Recognition of elongation factor 1-beta by an antibody Fv

A surface that mixes charged and hydrophobic groups sets a binder a double problem. The hydrocarbon has to be covered, while any nearby charge that loses its water needs a new partner. The site considered here, on elongation factor 1-beta from Euryarchaeota, was of this kind: mostly beta strand, with aliphatic side chains and methionines lying among carboxylates and arginines. All structures and binding outcomes below were computed by a structure prediction model, and none was measured in an experiment.

Target sequence: MGEVVATVKLMPESPDVDLEQMKIDAQNVVSEDAELHKIDEEPIAFGLVALNVMFIIDDGEGGTEIVEEKLAKLPNVNSVEVLDVRRLM

Starting antibody Fv: VH: QVQLVQSGAEVKKPGSSVKVSCKASGYTFGYYAYEWVRQAPGQGLEWMGIIDTYKGNTDYNQRFKGRVTITADESTSTAYMELSSLRSEDTAVYYCARRDLLGDFGEVLWGQGTLVTVSS VL: DIVMTQTPLSLSVTPGQPASISCRSSQSLLDDYGHQQLHWYLQKPGQSPQLLIYEGSNRASGVPDRFSGSGSGTDFTLKISRVEAEDVGVYYCMQTVDDPSTFGQGTKLEIK

This is the structural model for those sequences.
């Protein structure tokens, strides 16, 4: 069936955000509707570090949007950007 | 260091089987799928099949269906390809290659190849 | 199966000169998620294939910027802006949009 891997970028609201707690919160949110694969840190600038969250989900109704919306509601998350969606190999 | 190391060359008689191993080191085995490609002497590349480590799903090139079995052992970080009912035209170098399980082809890595010679 | 056709099948190039290899597929290589599932490999004499370009135009890690890929759909091109002696070998295009994955027949590059 049509399982996909999505990569979404979470931008924290400030460099002071507790990244480890943000990873835990992201994992909990993703696990409600998908399977978390990994979370990577991406240094941006001036101490700001983004999280690249990779998860596997069935590309059915709603798809990745449900996960994106829930991630956007997390505390200390400024923005969520879909970087890539591709077929699970 | 990140690498795939394949088992050594083999000489086989027609009708027998060969099992080639492909051991991963230096990275997390379970983040990748493993495919097998062969190359007969002086010929091009021929895709044989793939196993993903997410659920153990396999897909095979139909021309080998029934003769090829691809497996993976997470505990030893090793993928295997077994080819049965060998014929002289199965003489080739057999390569394993890893692909990012997430479909990102940019992380592909190849083993060194294993020569299998089938002769009477 | 998707048929991959490379042209030319051989090239003889003076060092420092450009080279261009074409790959055409029997079907579009664009997947449902917008990725061109076309890849370029170099197999140097006695070696495993090494990835040069993936997904149409992305240069693999460690590949010199004199290598570039372009194209979409069914028509793709690999270019080498200045051929060097270490570029000798056989170049293959590969599609991964449908199983079985398939390769072009190869283009042998030699130095004149």
């Amino acid at each position: 069936m049509g399982e996909v891997v999505a990569t979404v970028k979470l931008m924290p609201e400030s460099p002071d955000v507790d990244l480890e707690q943000m990873k835990i919160d992201a994992q909990n949110v993703v696990s409600e509707d998908a399977e978390l694969h990994k979370i990577d840190e991406e240094p941006i600038a001036f101490g700001l570090v983004a999280l690249n969250v990779m998860f596997i989900i069935d590309d059915g109704e709603g798809g990745t949007e449900i996960v994106e919306e829930k991630l956007a509601k997390l505390p200390n998350v400024n923005s969520v950007e879909v970087l890539d969606v591709r077929r699970l190999m | 260091q990140v690498q795939l190391v394949q088992s050594g060359a083999e000489v086989k008689k027609p009708g027998s089987s060969v099992k080639v191993s492909c051991k991963a080191s230096g990275y997390t085995f379970g983040y990748y799928a493993y495919e097998w490609v062969r190359q007969a002497p002086g010929q091009g590349l021929e895709w044989m099949g793939i196993i993903d480590t997410y659920k153990g799903n396999t897909d095979y090139n139909q021309r080998f269906k029934g003769r090829v079995t691809i497996t993976a052992d997470e505990s030893t970080s090793t993928a295997y390809m077994e080819l049965s009912s060998l014929r002289s035209e199965d003489t080739a170098v057999y390569y394993c290659a890893r692909r990012d399980l997430l479909g990102d082809f940019g992380e592909v890595l190849w083993g060194q190849g294993t020569l299998v010679t089938v002769s009477s | 199966d998707i048929v991959m056709t490379q042209t030319p099948l051989s090239l003889s190039v003076t060092p420092g000169q450009p080279a261009s290899i074409s790959c055409r597929s029997s079907q579009s290589l664009l997947d449902d998620y917008g990725h061109q599932q076309l890849h370029w490999y170099l197999q140097k004499p006695g070696q495993s294939p090494q990835l040069l370009i993936y997904e149409g135009s992305n240069r693999a890690s460690g590949v010199p910027d004199r290598f570039s890929g372009s194209g979409s759909g069914t028509d793709f091109t690999l270019k080498i802006s200045r051929v060097e002696a270490e570029d000798v070998g056989v170049y293959y295009c590969m599609q991964t949009v449908d199983d079985p994955s398939t390769f072009g027949q190869g283009t042998k590059l030699e130095i004149k």

The prefixes H: and L: mark the binder's heavy and light chains, and residues without a prefix belong to the target. Numbering is sequential along each chain and follows no antibody scheme.

In the starting model, H:Leu101 lay against Leu88, and H:Leu102 against Val5, His37 and Met54. H:Tyr54 hydrogen-bonded to Glu35, and H:Lys55 paired with Glu3. The light chain met the stretch from Asp84 to Arg87 through L:Tyr33, L:His35 and L:Glu55. Each variant was made from the running best, initially this design, and compared with it.

1. The swap H:L102M, in CDR-H3, left the modelled interface about as good as before and was not kept. Leucine had touched Val5, His37 and Met54, whereas methionine met only His37 and Met54. This largely nonpolar patch appeared to accept either a branched or a flexible hydrophobic side chain of similar size.

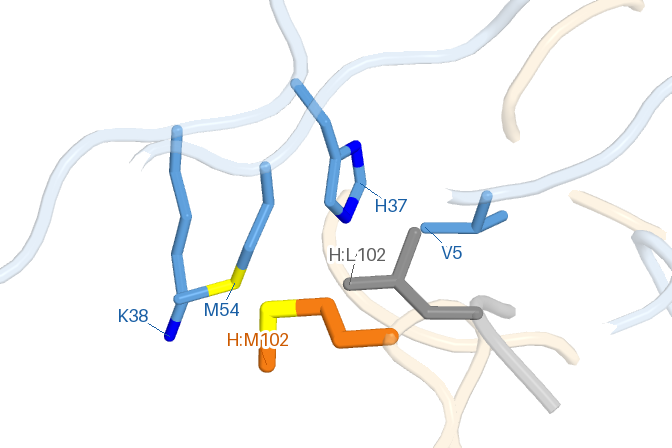
H:L102M is shown with the old side chain in gray, the new one in orange, and target residues Val5, His37, Lys38 and Met54 in blue. The close-ups each come from a single predicted structure, whose polar contacts are dashed; the description keeps to bonds found in a majority of the models.

2. With H:D104T, further along CDR-H3, the modelled interface neither improved nor deteriorated appreciably. The aspartate had only grazed Arg86, and threonine found no lasting partner on the target. The negative charge seemed to contribute little in this pose, and the starting design remained the running best.

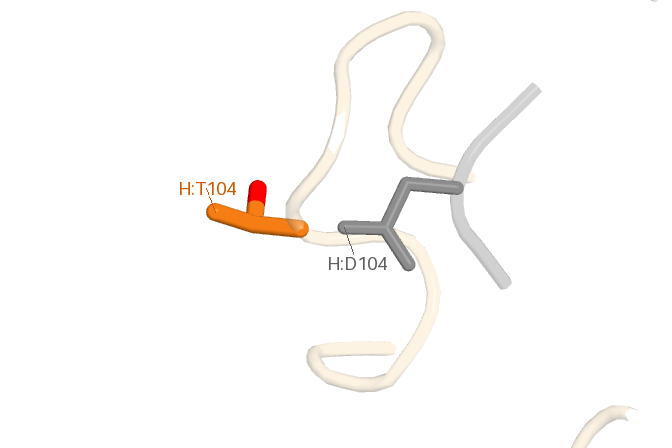
H:D104T is shown with the old binder laid onto the new pose and no target residue near enough to draw.

3. When L:Y33I was made in CDR-L1, the modelled interface deteriorated. Tyrosine had rested against Val4, Asp59, Val85, Arg86 and Arg87 and formed a hydrogen bond to Asp59. Isoleucine has neither a broad ring nor a hydroxyl, but the variant could not be placed reliably on the target, so its own contacts were unknown.

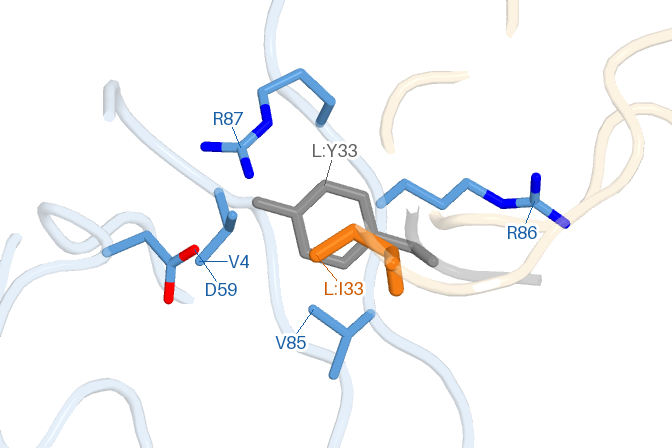
L:Y33I is shown among target residues Val4, Asp59, Val85, Arg86 and Arg87.

4. An acidic swap at the same position, L:Y33E, also made the modelled interface deteriorate. No dependable pose emerged. Glutamate might in principle have paired with Arg86 or Arg87, but the tyrosine's surroundings also included Asp59 and the nonpolar Val4 and Val85, plausibly poor company for a carboxylate.

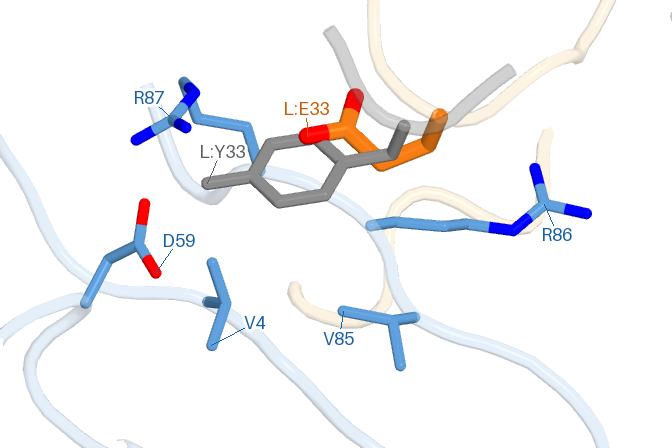
L:Y33E appears beside Val4, Asp59 and Val85 to Arg87 of the target.

5. The opposite charge came with L:Y33K, and again the modelled interface deteriorated. Lysine offered a possible partner for Asp59, yet it would have brought a cation near Arg86 and Arg87, where the neutral ring had been. Repulsion could only be inferred, because the binding geometry was uncertain.

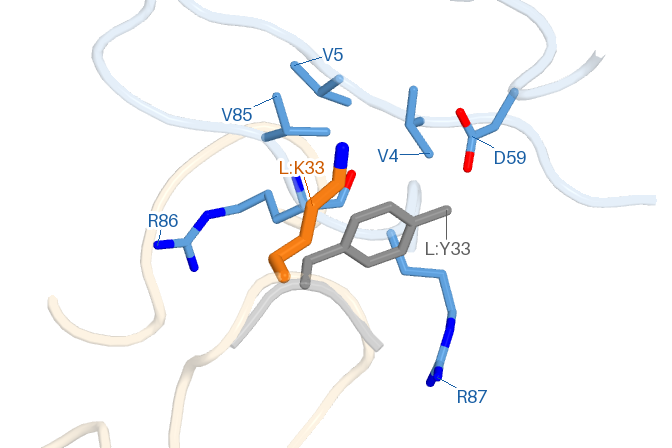
L:Y33K is laid onto the earlier design's pose, with target residues Val4, Val5, Asp59 and Val85 to Arg87.

6. L:H35A shortened another CDR-L1 side chain, and the modelled interface deteriorated. Histidine had hydrogen-bonded to Asp84 and to the backbone of Val85 while leaning on Arg86. A methyl group cannot make such bonds, which may explain why this variant had no well-defined position on the target.

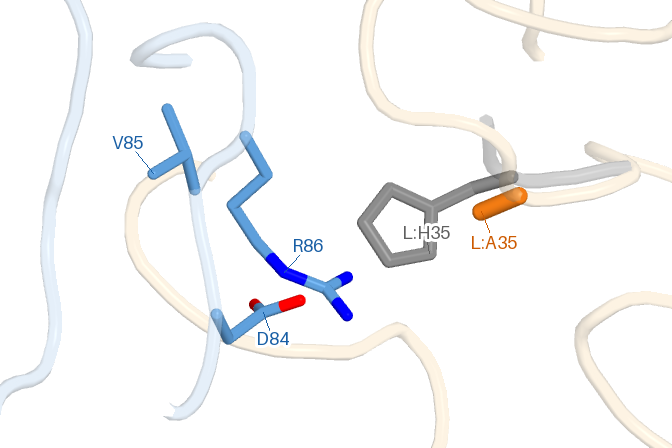
L:H35A is overlaid on the earlier design's pose, next to target residues Asp84, Val85 and Arg86.

7. The modelled interface likewise deteriorated with L:H35M. Methionine supplied roughly the bulk of histidine without the ring nitrogens suited to bonding with Asp84 and Val85, and the pose was again unresolved. Taken with the alanine result, this suggested that filling the space was insufficient, and that ring shape or polar groups mattered.

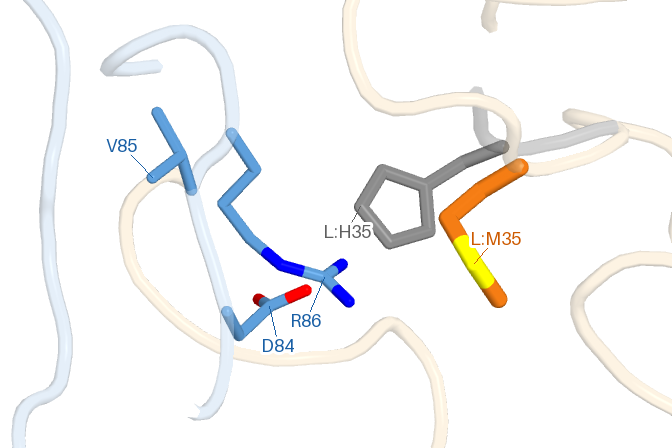
L:H35M is placed on the earlier design's pose, alongside Asp84, Val85 and Arg86 of the target.

8. In the variant L:Y33R, the modelled interface deteriorated. Arginine shares with tyrosine a flat group able to donate hydrogen bonds, but no trustworthy arrangement replaced the old contacts. As with lysine, a positive charge close to Arg86 and Arg87 may have outweighed any attraction to Asp59.

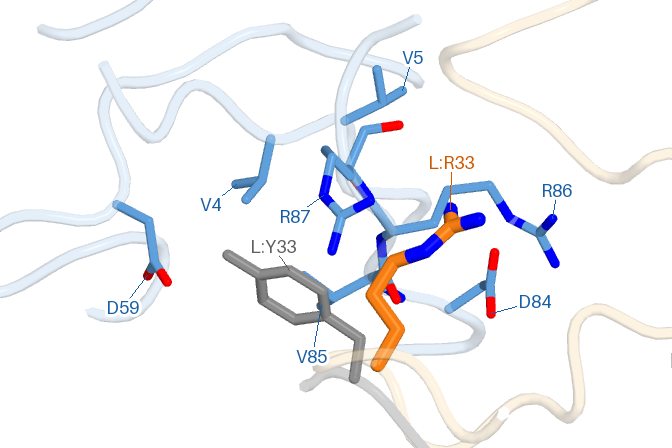
L:Y33R is laid onto the earlier design's pose, among target residues Val4, Val5, Asp59 and Asp84 to Arg87.

9. After L:Y33V the modelled interface held roughly level, and tyrosine stayed in the running best. Valine kept contact with Val85, Arg86 and Arg87 but gave up Val4 and Asp59. Elsewhere, H:Arg99 took over from H:Asp52 against Met89, H:Tyr54 lost its packing with Glu35 and Ile56, and L:Asp32 came near the like-charged Asp59. An aromatic ring was therefore not indispensable, although the contacts did not explain why valine was tolerated and the similar isoleucine was not.

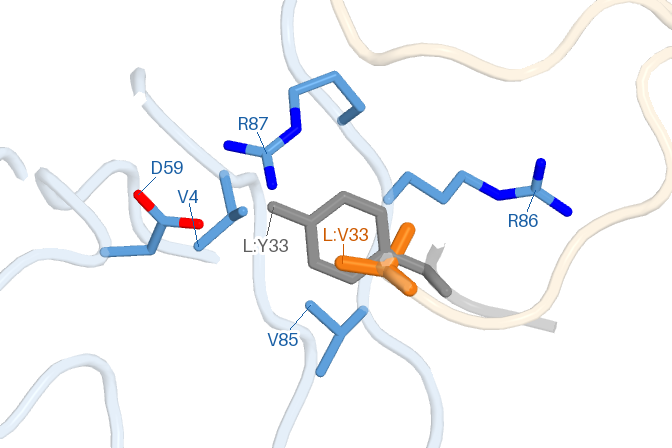
L:Y33V is shown with target residues Val4, Asp59, Val85, Arg86 and Arg87.

10. Removing a CDR-L3 side chain by L:V97G made no real difference to the modelled interface, and the swap was set aside. Valine had made only glancing contact with Arg87, and glycine made none that persisted. The side chain apparently carried little of the interaction.

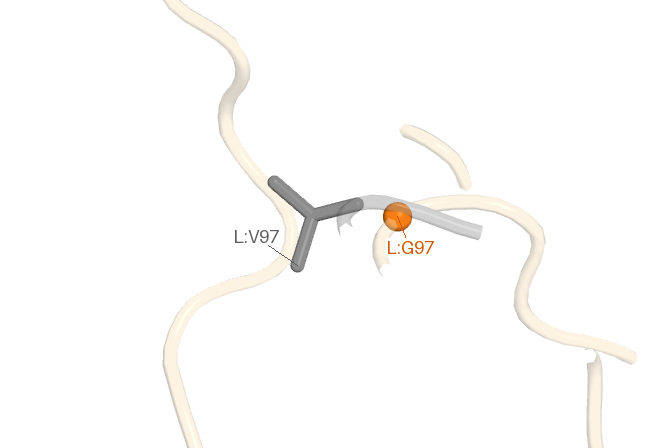
L:V97G is shown with no target residue close enough to be drawn.

11. With L:Y33A the modelled interface deteriorated. The variant could not be positioned with confidence, and alanine was probably too small to preserve the contacts with Val85, Arg86 and Arg87 that tyrosine and valine had shared. Given the isoleucine result, however, size alone could not account for this position's preferences.

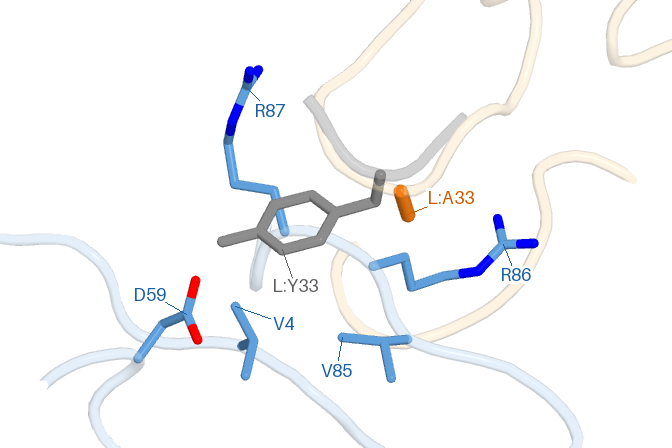
L:Y33A is overlaid on the earlier design's pose, with Val4, Asp59 and Val85 to Arg87 of the target.

12. The charge reversal L:E55R, in CDR-L2, caused the modelled interface to deteriorate. Glutamate had formed a salt bridge with Arg86, whereas the arginine variant had no reliable pose. The simplest inference was that an attractive pair had been exchanged for a repulsive one, at a target residue also engaged by L:Tyr33 and L:His35.

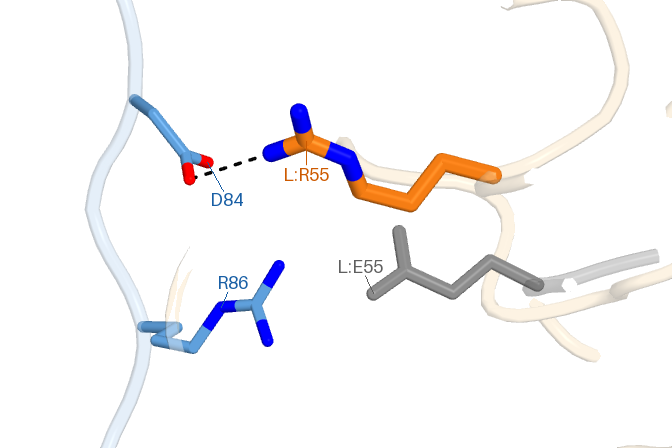
L:E55R is shown near target residues Asp84 and Arg86.

13. The swap L:T96G, in CDR-L3, improved the modelled interface, and this variant became the running best. Neither threonine nor glycine was in steady contact with the target. The visible gain lay in the other chain, where H:Leu102 now reached Ile56. Removing a branched side chain may have let the loops settle differently, though the contacts did not establish how.

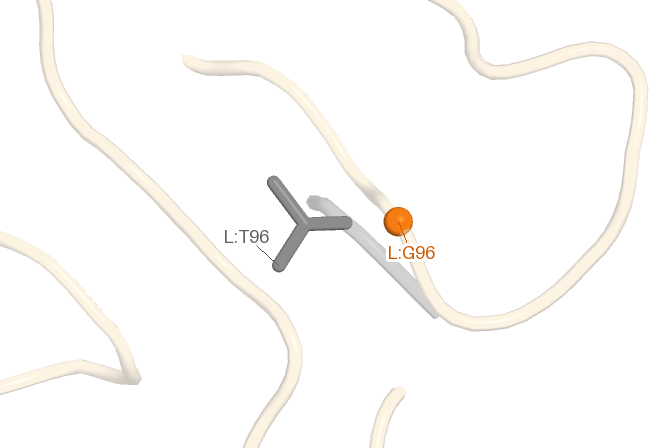
L:T96G is shown without target residues, none being near enough to draw.

14. On this new background, L:H35K made the modelled interface deteriorate. Lysine formed a salt bridge with Asp84, but it lost histidine's hydrogen bond to the Val85 backbone and put positive charge beside Arg86. Contacts appeared between H:Tyr31 and His37, H:Asp52 and Leu88, and H:Asn57 and Glu3, while those of H:Leu101 with Met89, H:Leu102 with Ile56, and L:Tyr33 with Arg86 disappeared. Histidine, which was retained, seemed to fit because it could satisfy both the acid and the backbone without needing a full charge.

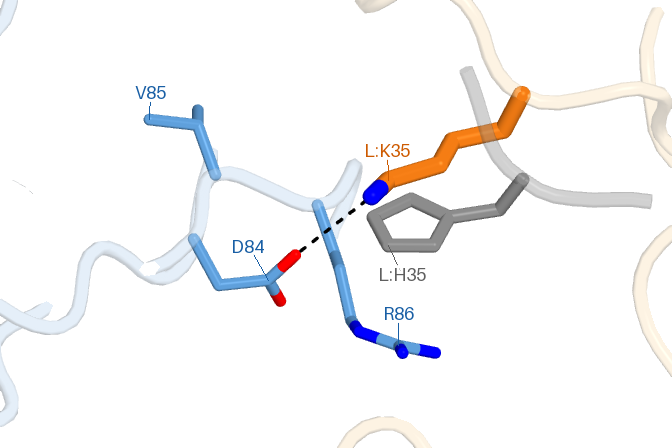
L:H35K appears with target residues Asp84, Val85 and Arg86.

15. When H:D104P was introduced into CDR-H3, the modelled interface improved greatly, and the swap was carried forward with L:T96G. In the preceding running best, the aspartate had a hydrogen bond to His37 and a salt bridge with Lys38. Proline made no persistent target contact, and H:Leu101 parted from Met89, so the contacts did not explain the gain. Because threonine had brought no benefit here, albeit on the starting background, proline's restriction of the loop backbone was a likelier cause than simple removal of the charge.

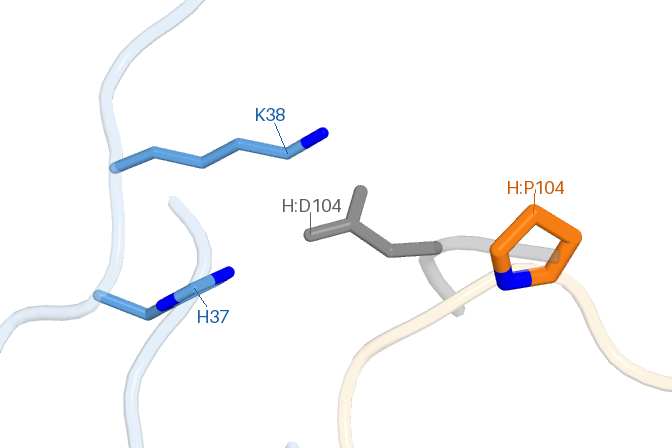
H:D104P is shown with target residues His37 and Lys38.

16. H:F29E, in CDR-H1, improved the modelled interface further and joined the running best. Neither the phenylalanine nor the glutamate engaged the target steadily, leaving the result without a direct explanation. A phenylalanine at this position commonly points into the antibody beneath the loop, so an effect on loop shape was conceivable.

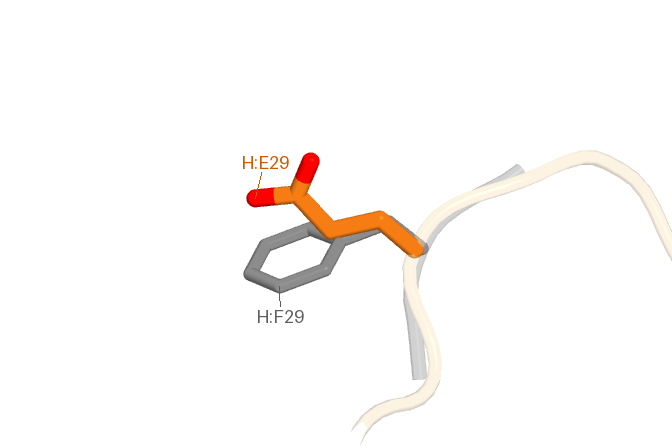
H:F29E is shown with no target residue within drawing distance.

17. Following H:L101S, in CDR-H3, the modelled interface deteriorated, so leucine stayed. It had nestled against Leu88, which the small, polar serine scarcely reached. H:Tyr31 also lost its hydrogen bond to Glu35 and its contact with Ile56, and H:Tyr54 drew away from Glu3. The meeting of the leucines probably both buried hydrocarbon and helped seat the neighbouring heavy-chain loops.

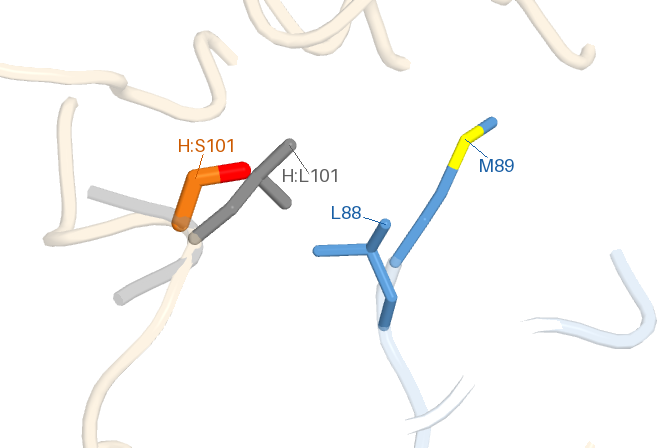
H:L101S is shown beside target residues Leu88 and Met89.

18. H:F105Y added a hydroxyl to a CDR-H3 ring, and the modelled interface deteriorated. Phenylalanine had lain against Arg86, but tyrosine only brushed it, and H:Tyr31 lost contact with Ile56. The hydroxyl's need for room or a polar partner may have displaced the ring. Phenylalanine was kept.

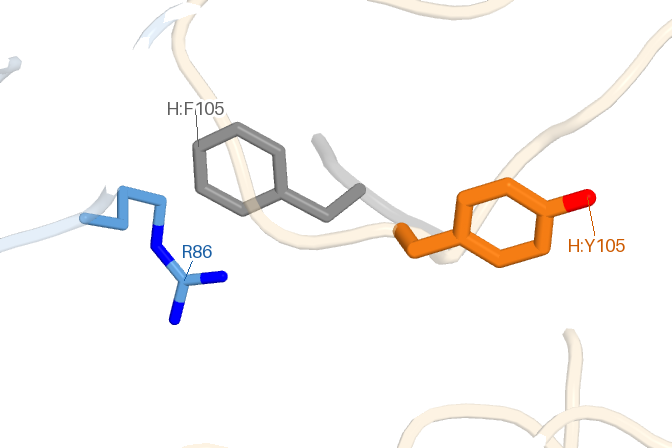
H:F105Y is shown next to target residue Arg86.

The best design overall was variant 16, which combined L:T96G, H:D104P and H:F29E. Its modelled interface was greatly improved over that of the starting design and was predicted with confidence.

Final antibody Fv: VH: QVQLVQSGAEVKKPGSSVKVSCKASGYTEGYYAYEWVRQAPGQGLEWMGIIDTYKGNTDYNQRFKGRVTITADESTSTAYMELSSLRSEDTAVYYCARRDLLGPFGEVLWGQGTLVTVSS VL: DIVMTQTPLSLSVTPGQPASISCRSSQSLLDDYGHQQLHWYLQKPGQSPQLLIYEGSNRASGVPDRFSGSGSGTDFTLKISRVEAEDVGVYYCMQGVDDPSTFGQGTKLEIK

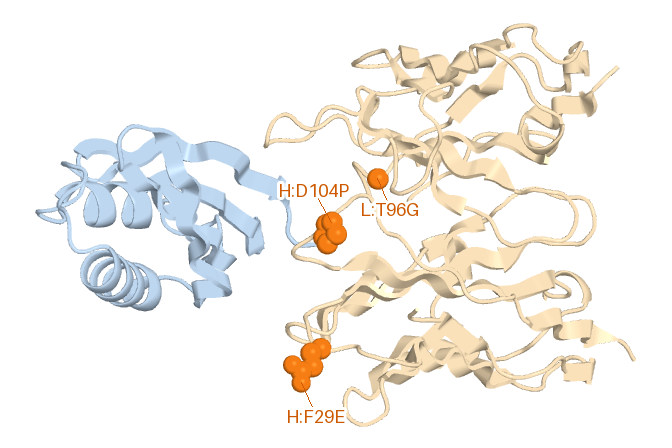
The whole final complex is shown with the target in pale blue, the binder in pale orange, and the swaps L:T96G, H:D104P and H:F29E as orange spheres.

For this target, the predictions favored hydrophobic cover from CDR-H3, with H:Leu101 against Leu88 and H:Leu102 against Val5, His37, Met54 and Ile56. Methionine was tolerated in place of H:Leu102. Around this cover in the final model, H:Tyr31 and H:Tyr54 hydrogen-bonded to Glu35 and touched Ile56, H:Lys55 paired with Glu3, and H:Ile50 and H:Asp52 met Met89, although no swap tested these positions.

Along Asp84 to Arg87, the predictions favored closely matched chemistry: a compact hydrogen-bonding ring at L:His35, an acid at L:Glu55 to pair with Arg86, and a nonpolar ring at H:Phe105 to lie against the same arginine. L:Tyr33 linked this stretch to Val4 and Asp59, and only valine matched it among the replacements tried. Backbone hydrogen bonds from L:Gly96 and L:Val97 engaged Arg87 in the final model.

The changes to avoid, on these predictions, were positive charge near Arg86, a charged residue, alanine or isoleucine in place of L:Tyr33, loss of the hydrogen bonds of L:His35, a small polar substitute for H:Leu101, and a hydroxyl on H:Phe105. What they favored was keeping the main contact side chains and adjusting the loops around them, as with L:Gly96, H:Pro104 and H:Glu29, none of which held a steady target contact when it was introduced.